Substitutions in a nanobody directed at a Bacillaceae general stress protein

Target, a general stress protein from Bacillaceae: MSEKVMEIQLMDEWKELLTSHTPTLVLKHSTTCPISAEAYNQFIAYVNDQDNDEIKFALVKVIEQRPISNQIAEDLNLKHESPQCILVKDQQVIWSATHWAVTKEAITEQI

Starting nanobody (VHH): QVQLVESGGGSVQAGGSLRLSCVASGDTSNIVSIGWFRQAPGKEREGVAALMIRLGRTYYADSVKGRFTVSLDNAKNTVYLQMNSLKPEDTALYYCAASVEVRSTPLYSEYEYYWGQGTQVTVSA

Folding the sequences together gives this model.
């Protein structure tokens, strides 16, 4: 995992990201799903190719952190999917993609 | 349940072409995506190309973009992978996989995944 990516393991970490004025790119990741493994590779490839300190990068393991994963869906009013990549700014979903649509190209087009 | 059967694998020289087929049968009405994974000896399985049926979009791994094309024949419930300009690095066991939506609520969707048995592709230098 890139050192630029914070793995969300505490509810307070999610709440801090949600209330931040800095946009956050969040990946909902399933460690047992091969589609999610490909989405993870795409996400990490994006993070490693850019020097933008104006975006936060975070990941949540949806099985291991089910309560946090559910809270993200509730807080954003966004149906849970896995893999799911979400760009959040000012507590709103700016963009999201799921499954095979989670690609470095798609993220690049949004940021 | 969904059954997937791959065919079309074989041996080819570098620069050559192969077309893989994946025939889907059974309860195919809720397939939301169908695509191809591959696994080379000593490597992890990786996604190659996929068709996102409900979105009408395709996915290609960077290593195959411009060389591989995925397509669907609805009448035959068959997904094809056209592989051109093959390289030794493309040597792998290729699997067809389908994502089937088994439940959808306003809060989440649940999926089951079905896999074929795999078809071997070997590309010699």
């Amino acid at each position: 995992m890139s050192e630029k990516v914070m793995e969300i393991q505490l509810m307070d970490e999610w709440k801090e990201l949600l209330t931040s004025h800095t946009p956050t790119l969040v990946l909902k990741h399933s460690t047992t799903c091969p589609i999610s493994a490909e989405a993870y590779n795409q996400f990490i490839a994006y993070v490693n190719d850019q020097d933008n300190d104006e975006i936060k990068f975070a990941l949540v393991k949806v099985i291991e952190q089910r309560p946090i994963s559910n809270q993200i869906a509730e807080d954003l009013n966004l149906k849970h999917e896995s893999p799911q990549c979400i760009l959040v700014k000012d507590q709103q979903v700016i963009w999201s993609a799921t499954h095979w649509a989670v690609t470095k190209e798609a993220i690049t087009e949004q940021i | 349940q969904v059954q997937l059967v791959e065919s079309g694998g074989g041996s080819v020289q570098a620069g050559g072409s192969l077309r893989l087929s994946c025939v889907a049968s059974g309860d195919t009405s809720n397939i939301v995506s169908i695509g191809w994974f591959r696994q080379a000896p000593g490597k992890e399985r990786e996604g190659v190309a996929a068709l996102m049926i409900r979105l009408g979009r395709t996915y290609y791994a960077d290593s195959v973009k411009g060389r591989f094309t995925v397509s669907l024949d609805n009448a035959k419930n068959t997904v094809y992978l056209q592989m051109n300009s093959l390289k030794p690095e493309d040597t792998a066991l290729y699997y067809c996989a389908a994502s089937v939506e088994v439940r959808s609520t306003p809060l989440y969707s649940e999926y089951e995944y079905y896999w074929g048995q795999g078809t071997q592709v070997t590309v010699s230098a």

The target site combines helical residues (Pro34, Ile35, Glu38, Gln42, Glu105) with loop residues (Cys33, Lys79 to Glu81, His99 to Ala101, Thr103). In the starting model, binder Ser33 in CDR1, Phe37 in the framework, and Ala50, Met52 and Tyr59 in CDR2 gather around target Trp100. CDR3 runs along target Lys79 to Glu81 and also reaches Cys33, Ile35 and His99. Numbering is sequential along each chain and follows no antibody scheme.

All structures and binding outcomes here are computed predictions, untested by experiment. Each variant is built on and compared with the best design so far, called the reference.

Tyr59Phe/Tyr113Asn is predicted to bind far worse than the starting design. Binder Tyr59 hydrogen-bonds to target Glu38 and lies against Glu38, Trp100 and Thr103, while Tyr113 in CDR3 covers target Cys33 and Ile35. The variant loses a hydroxyl at one position and a ring at the other. It cannot be placed reliably on the target, and the two effects cannot be separated.

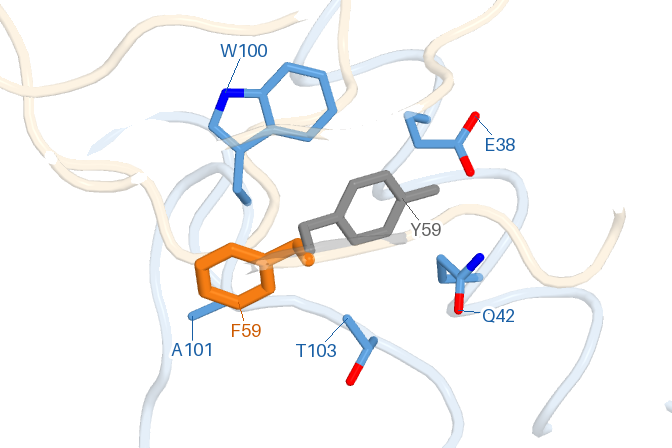
Tyr59Phe laid onto the earlier design's pose, with the old side chain in gray, the new one in orange and target Glu38, Gln42, Trp100 and Thr103 in blue. Here and below, any dashes link polar atoms that lie close in one sampled model; a bond that most other predictions lack is treated as absent in the text.

Leu107Arg has a positive predicted effect and becomes the reference. Either residue at this CDR3 position makes a main-chain hydrogen bond to the backbone of target His80, so the contacts do not explain the gain.

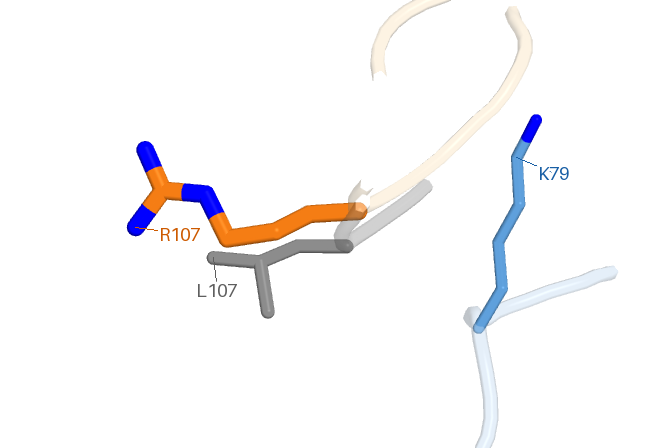
Leu107Arg beside target Lys79.

For Tyr59Lys, the predicted effect is strongly negative. In the reference, the tyrosine hydrogen-bonds to both Glu38 and Gln42 of the target, whereas the variant yields no dependable complex. Lysine could in principle pair with a glutamate, but its flexible chain probably cannot replace a flat ring against target Trp100 and Thr103.

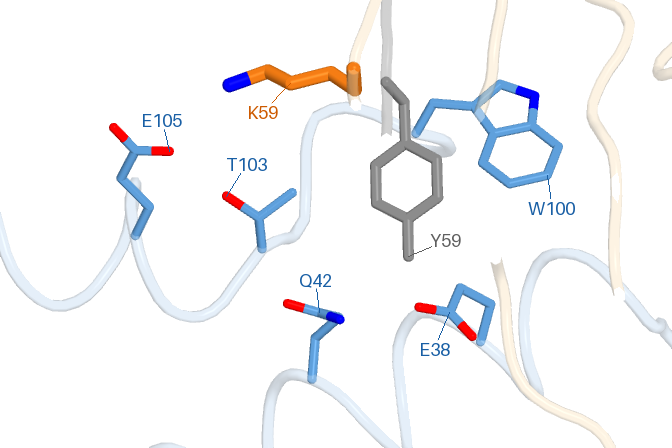
Tyr59Lys with target Glu38, Gln42, Trp100, Thr103 and Glu105.

Tyr59Val is also predicted to bind far worse, and its position on the target is uncertain. Valine is hydrophobic but short and has no hydroxyl, so it presumably supplies neither the tyrosine's packing surface nor its bonds to target Glu38 and Gln42.

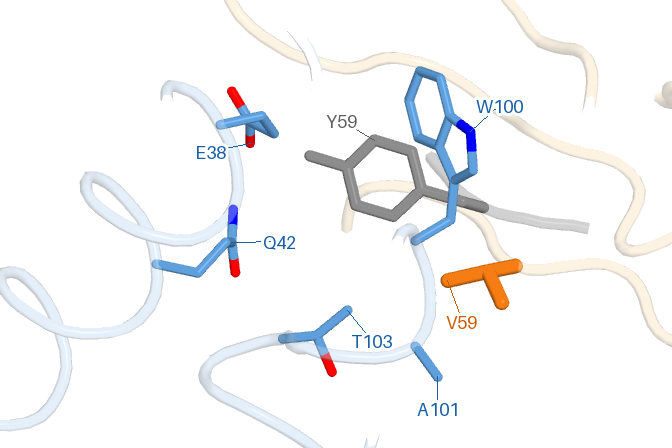
Tyr59Val among target Glu38, Gln42, Trp100 and Thr103.

Ser109Ala has a negative predicted effect. This CDR3 serine hydrogen-bonds to target Lys79, while alanine instead forms a backbone hydrogen bond with target His80. The new bond apparently does not make up for removing the hydroxyl, and serine stays.

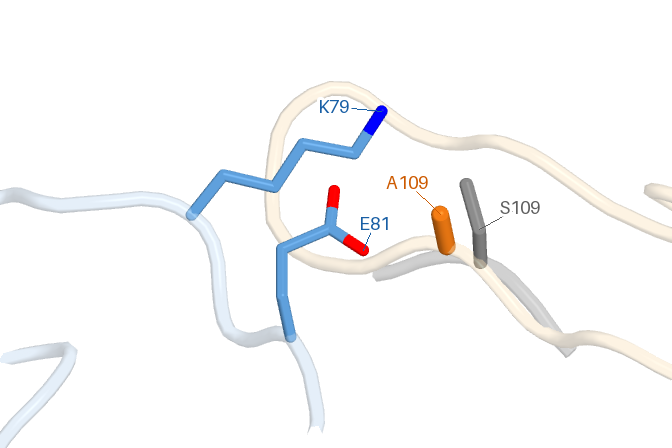
Ser109Ala near target Lys79 and Glu81.

With Tyr59Ile, predicted binding is far worse, and no reliable arrangement emerges. Isoleucine offers more nonpolar surface than valine but still lacks a ring and a polar tip for target Glu38 and Gln42. Hydrophobicity alone seems insufficient here.

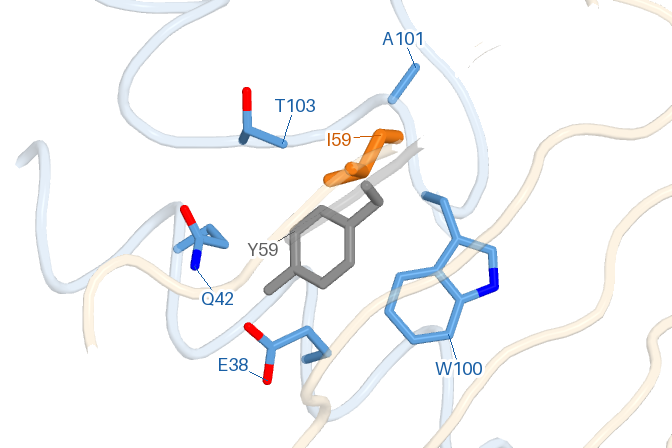
Tyr59Ile with target Glu38, Gln42, Trp100 and Thr103.

Ile31Leu/Arg107Leu is predicted to bind worse. Neither residue at position 31 in CDR1 contacts the target consistently, and Leu107 keeps the backbone bond to target His80. Binder Phe37 even gains packing against target Ile35. The decline agrees with the earlier advantage of arginine, although Ile31Leu may contribute.

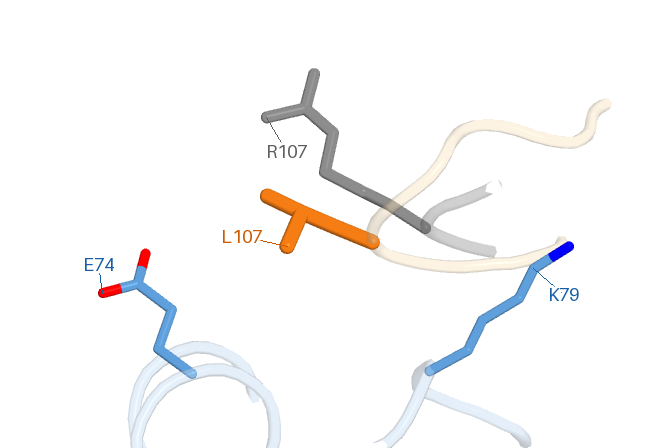
Arg107Leu with target Glu74 and Lys79.

The predicted effect of Ser109Phe is strongly negative, and the model settles on no trustworthy complex. The phenyl side chain cannot reproduce serine's hydrogen bond to target Lys79, and its nonpolar bulk may sit poorly beside this charged loop.

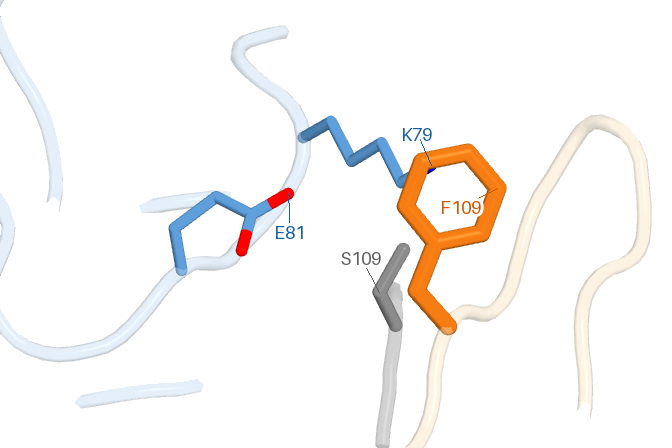
Ser109Phe laid onto the earlier design's pose, near target Lys79 and Glu81.

Tyr108Trp is predicted to bind worse. Both aromatic side chains rest against target His80 from CDR3. The larger indole finds no additional partner, but the contacts leave the loss unexplained.

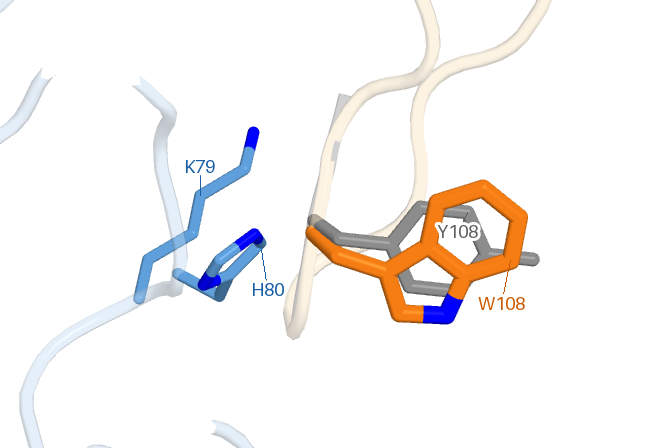
Tyr108Trp beside target Lys79 and His80.

Tyr113His has a negative predicted effect. Where tyrosine packs against target Cys33 and Ile35, histidine only grazes them. Elsewhere, binder Tyr111 gains packing with target Glu81, and framework Gly47 loses a backbone hydrogen bond to target Glu38. The smaller, more polar ring probably covers the hydrophobic patch less well.

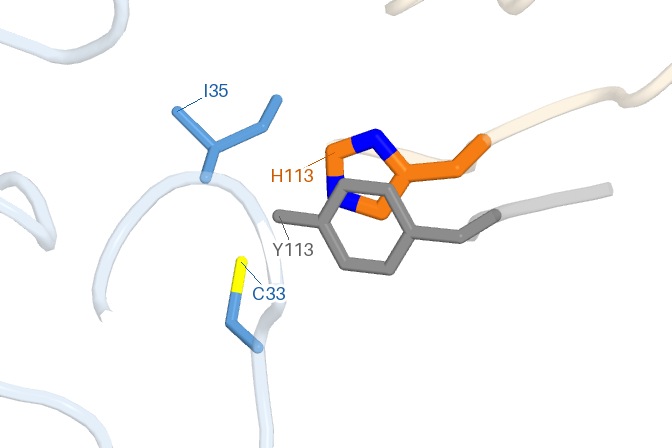
Tyr113His with target Cys33 and Ile35.

Ser99Glu is predicted to bind better and joins Arg107 in the reference. Serine at this CDR3 position hardly reaches target Ile35. Glutamate packs against target Ile35 and His99 and hydrogen-bonds to that histidine. Its length plausibly closes a gap, with the methylene groups providing packing and the carboxylate a polar partner.

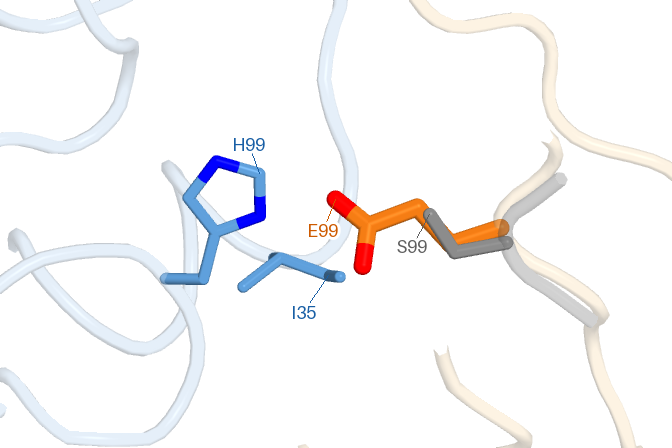
Binder Ser99Glu with target Ile35 and His99.

Pro106Ile/Arg107Leu has a roughly neutral predicted effect and is not carried forward. Position 106 in CDR3 only brushes target Lys79 with either residue. In the current reference, Arg107 forms a salt bridge to target Glu74, which leucine loses while keeping the backbone bond to target His80. Ile106 might offset that loss, but the contacts do not show how.

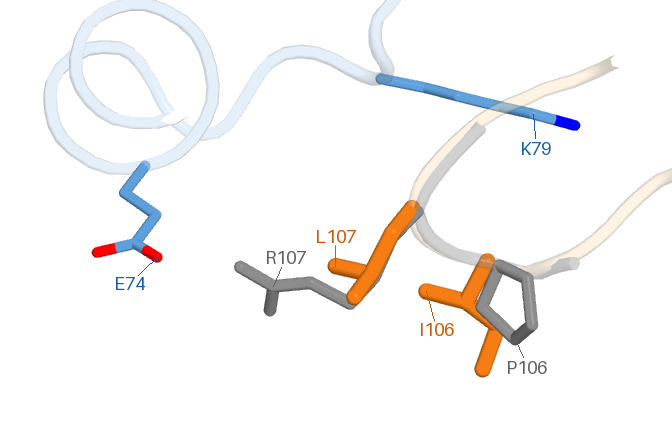
Pro106Ile/Arg107Leu near target Glu74 and Lys79.

Tyr113Arg makes predicted binding far worse. The reference tyrosine lies across target Cys33, Pro34 and Ile35, and the variant has no well-defined placement. A charged guanidinium group is likely a poor match for this nonpolar surface.

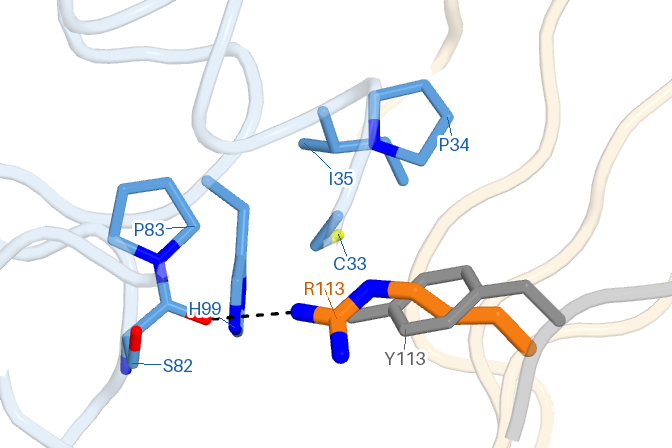
Tyr113Arg with target Cys33, Pro34, Ile35 and His99.

For Ala50Trp, the predicted effect is strongly negative. The alanine methyl in CDR2 sits directly against target Trp100, which several other binder residues also touch. The variant cannot be positioned with confidence, suggesting that there is no room for a second indole.

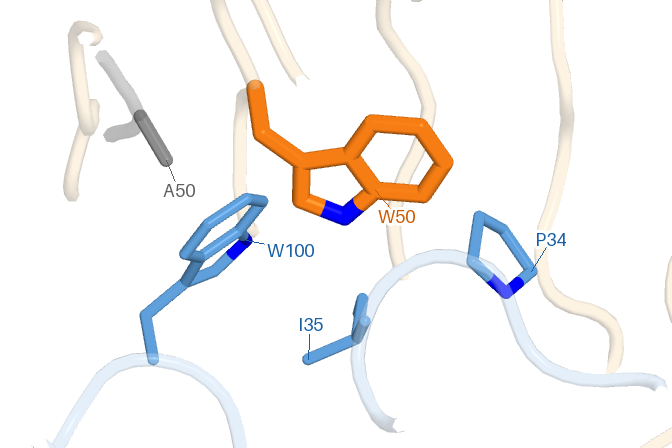
Ala50Trp with target Pro34, Ile35 and Trp100.

Ser109Tyr is predicted to bind worse. Tyrosine lies against target Lys79 and Glu81 but gives up the hydrogen bond to Lys79. The added surface appears to be worth less than serine's compact polar contact.

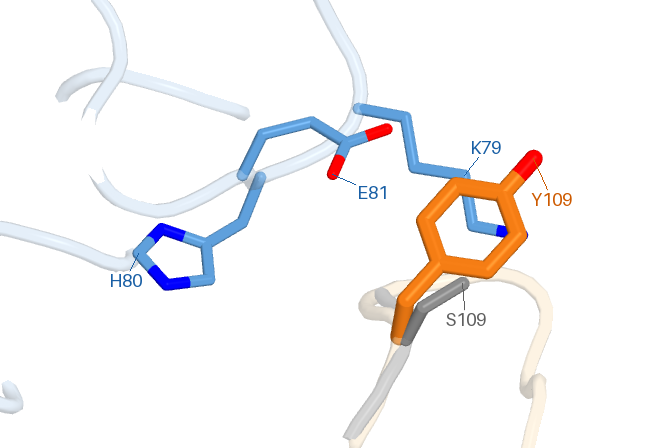
Ser109Tyr beside target Lys79, His80 and Glu81.

Ser33Tyr has a strongly negative predicted effect. This CDR1 position exchanges a hydrogen bond to target Trp100 for packing against His99 and Trp100. Binder Met52 loses its own contact with that tryptophan, and binder Tyr59 gains contact with target Ala101 while losing its Glu38 hydrogen bond and Thr103 packing. The bulky ring seems to unsettle the surrounding cluster.

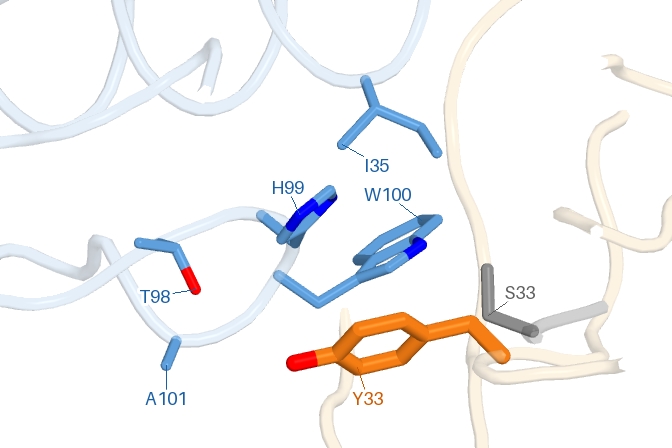
Ser33Tyr with target Ile35, His99, Trp100 and Ala101.

Tyr108Phe/Tyr113Phe is predicted to bind better, and both substitutions enter the reference. Binder Phe108 still meets target His80, and binder Phe113 still covers target Cys33, Pro34 and Ile35. Removing the hydroxyls may lower the cost of burying these rings, but their partners are unchanged and neither substitution can be credited alone.

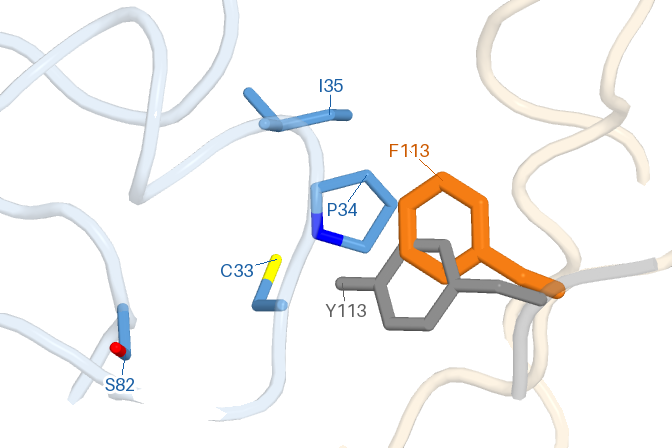
Tyr113Phe with target Cys33, Pro34, Ile35 and Ser82.

Ser109Trp is predicted to bind far worse. Tryptophan packs against target Lys79 and Glu81 and hydrogen-bonds to Glu81 in place of Lys79. Binder Met52 and Tyr111 lose packing with target Ala101 and Glu81, respectively, and binder Tyr59 loses its bond to target Gln42. Accommodating the indole probably disturbs the wider interface.

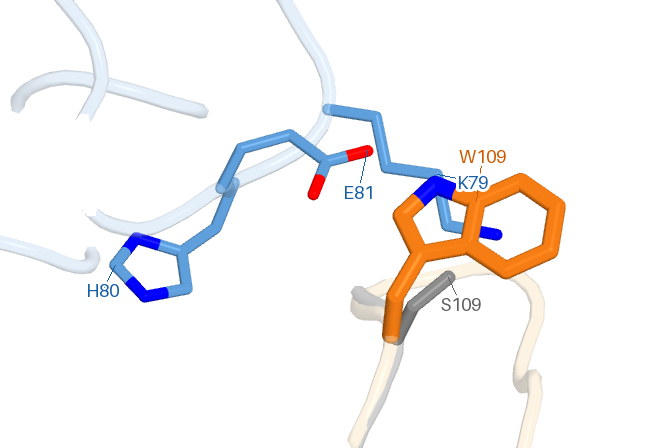
Ser109Trp beside target Lys79, His80 and Glu81.

The best design overall carries Ser99Glu/Leu107Arg/Tyr108Phe/Tyr113Phe. It is predicted to bind far better than the starting nanobody, and its interface is modelled with confidence.

Final sequence: QVQLVESGGGSVQAGGSLRLSCVASGDTSNIVSIGWFRQAPGKEREGVAALMIRLGRTYYADSVKGRFTVSLDNAKNTVYLQMNSLKPEDTALYYCAAEVEVRSTPRFSEYEFYWGQGTQVTVSA

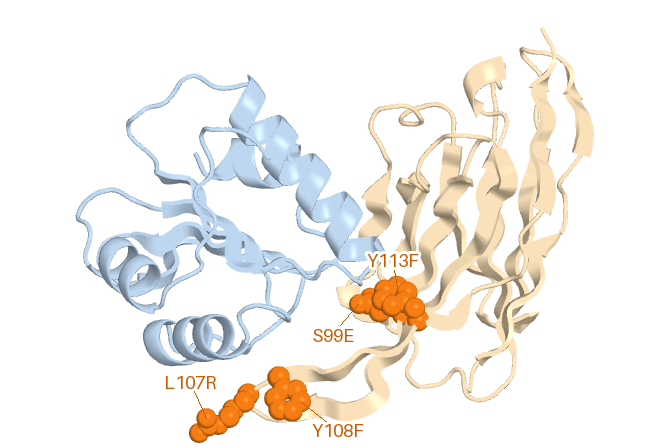
The final complex, with the target in pale blue, the binder in pale orange and the side chains that differ from the start as orange spheres.

Around target Trp100, the predictions favor small binder residues at positions 33 and 50, with serine providing a hydrogen bond and alanine close packing. They also favor tyrosine at 59, which in the final model lies against target Trp100 and Thr103 and hydrogen-bonds to Gln42. Packing by binder Phe37, Met52 and Trp115, the Gly47 backbone bond to target Glu38 and a salt bridge from Lys65 to target Glu105 add to the interface, although these positions are not varied.

At the nonpolar patch formed by target Cys33 to Ile35, the predictions favor a phenyl ring at binder position 113, together with a glutamate at 99 long enough to reach target Ile35 and His99. Along target Lys79 to Glu81, they favor arginine at 107, phenylalanine or tyrosine at 108 and a small, hydrogen-bonding serine at 109, with further hydrogen bonds from binder Ser104, Thr105 and Tyr111. Phenylalanines at 108 and 113 fare better as a pair than tyrosines. The changes to avoid, as modelled, are aromatic bulk at 33, 50 and 109, alanine at 109, tryptophan at 108, aliphatic residues or lysine at 59, and histidine or arginine at 113.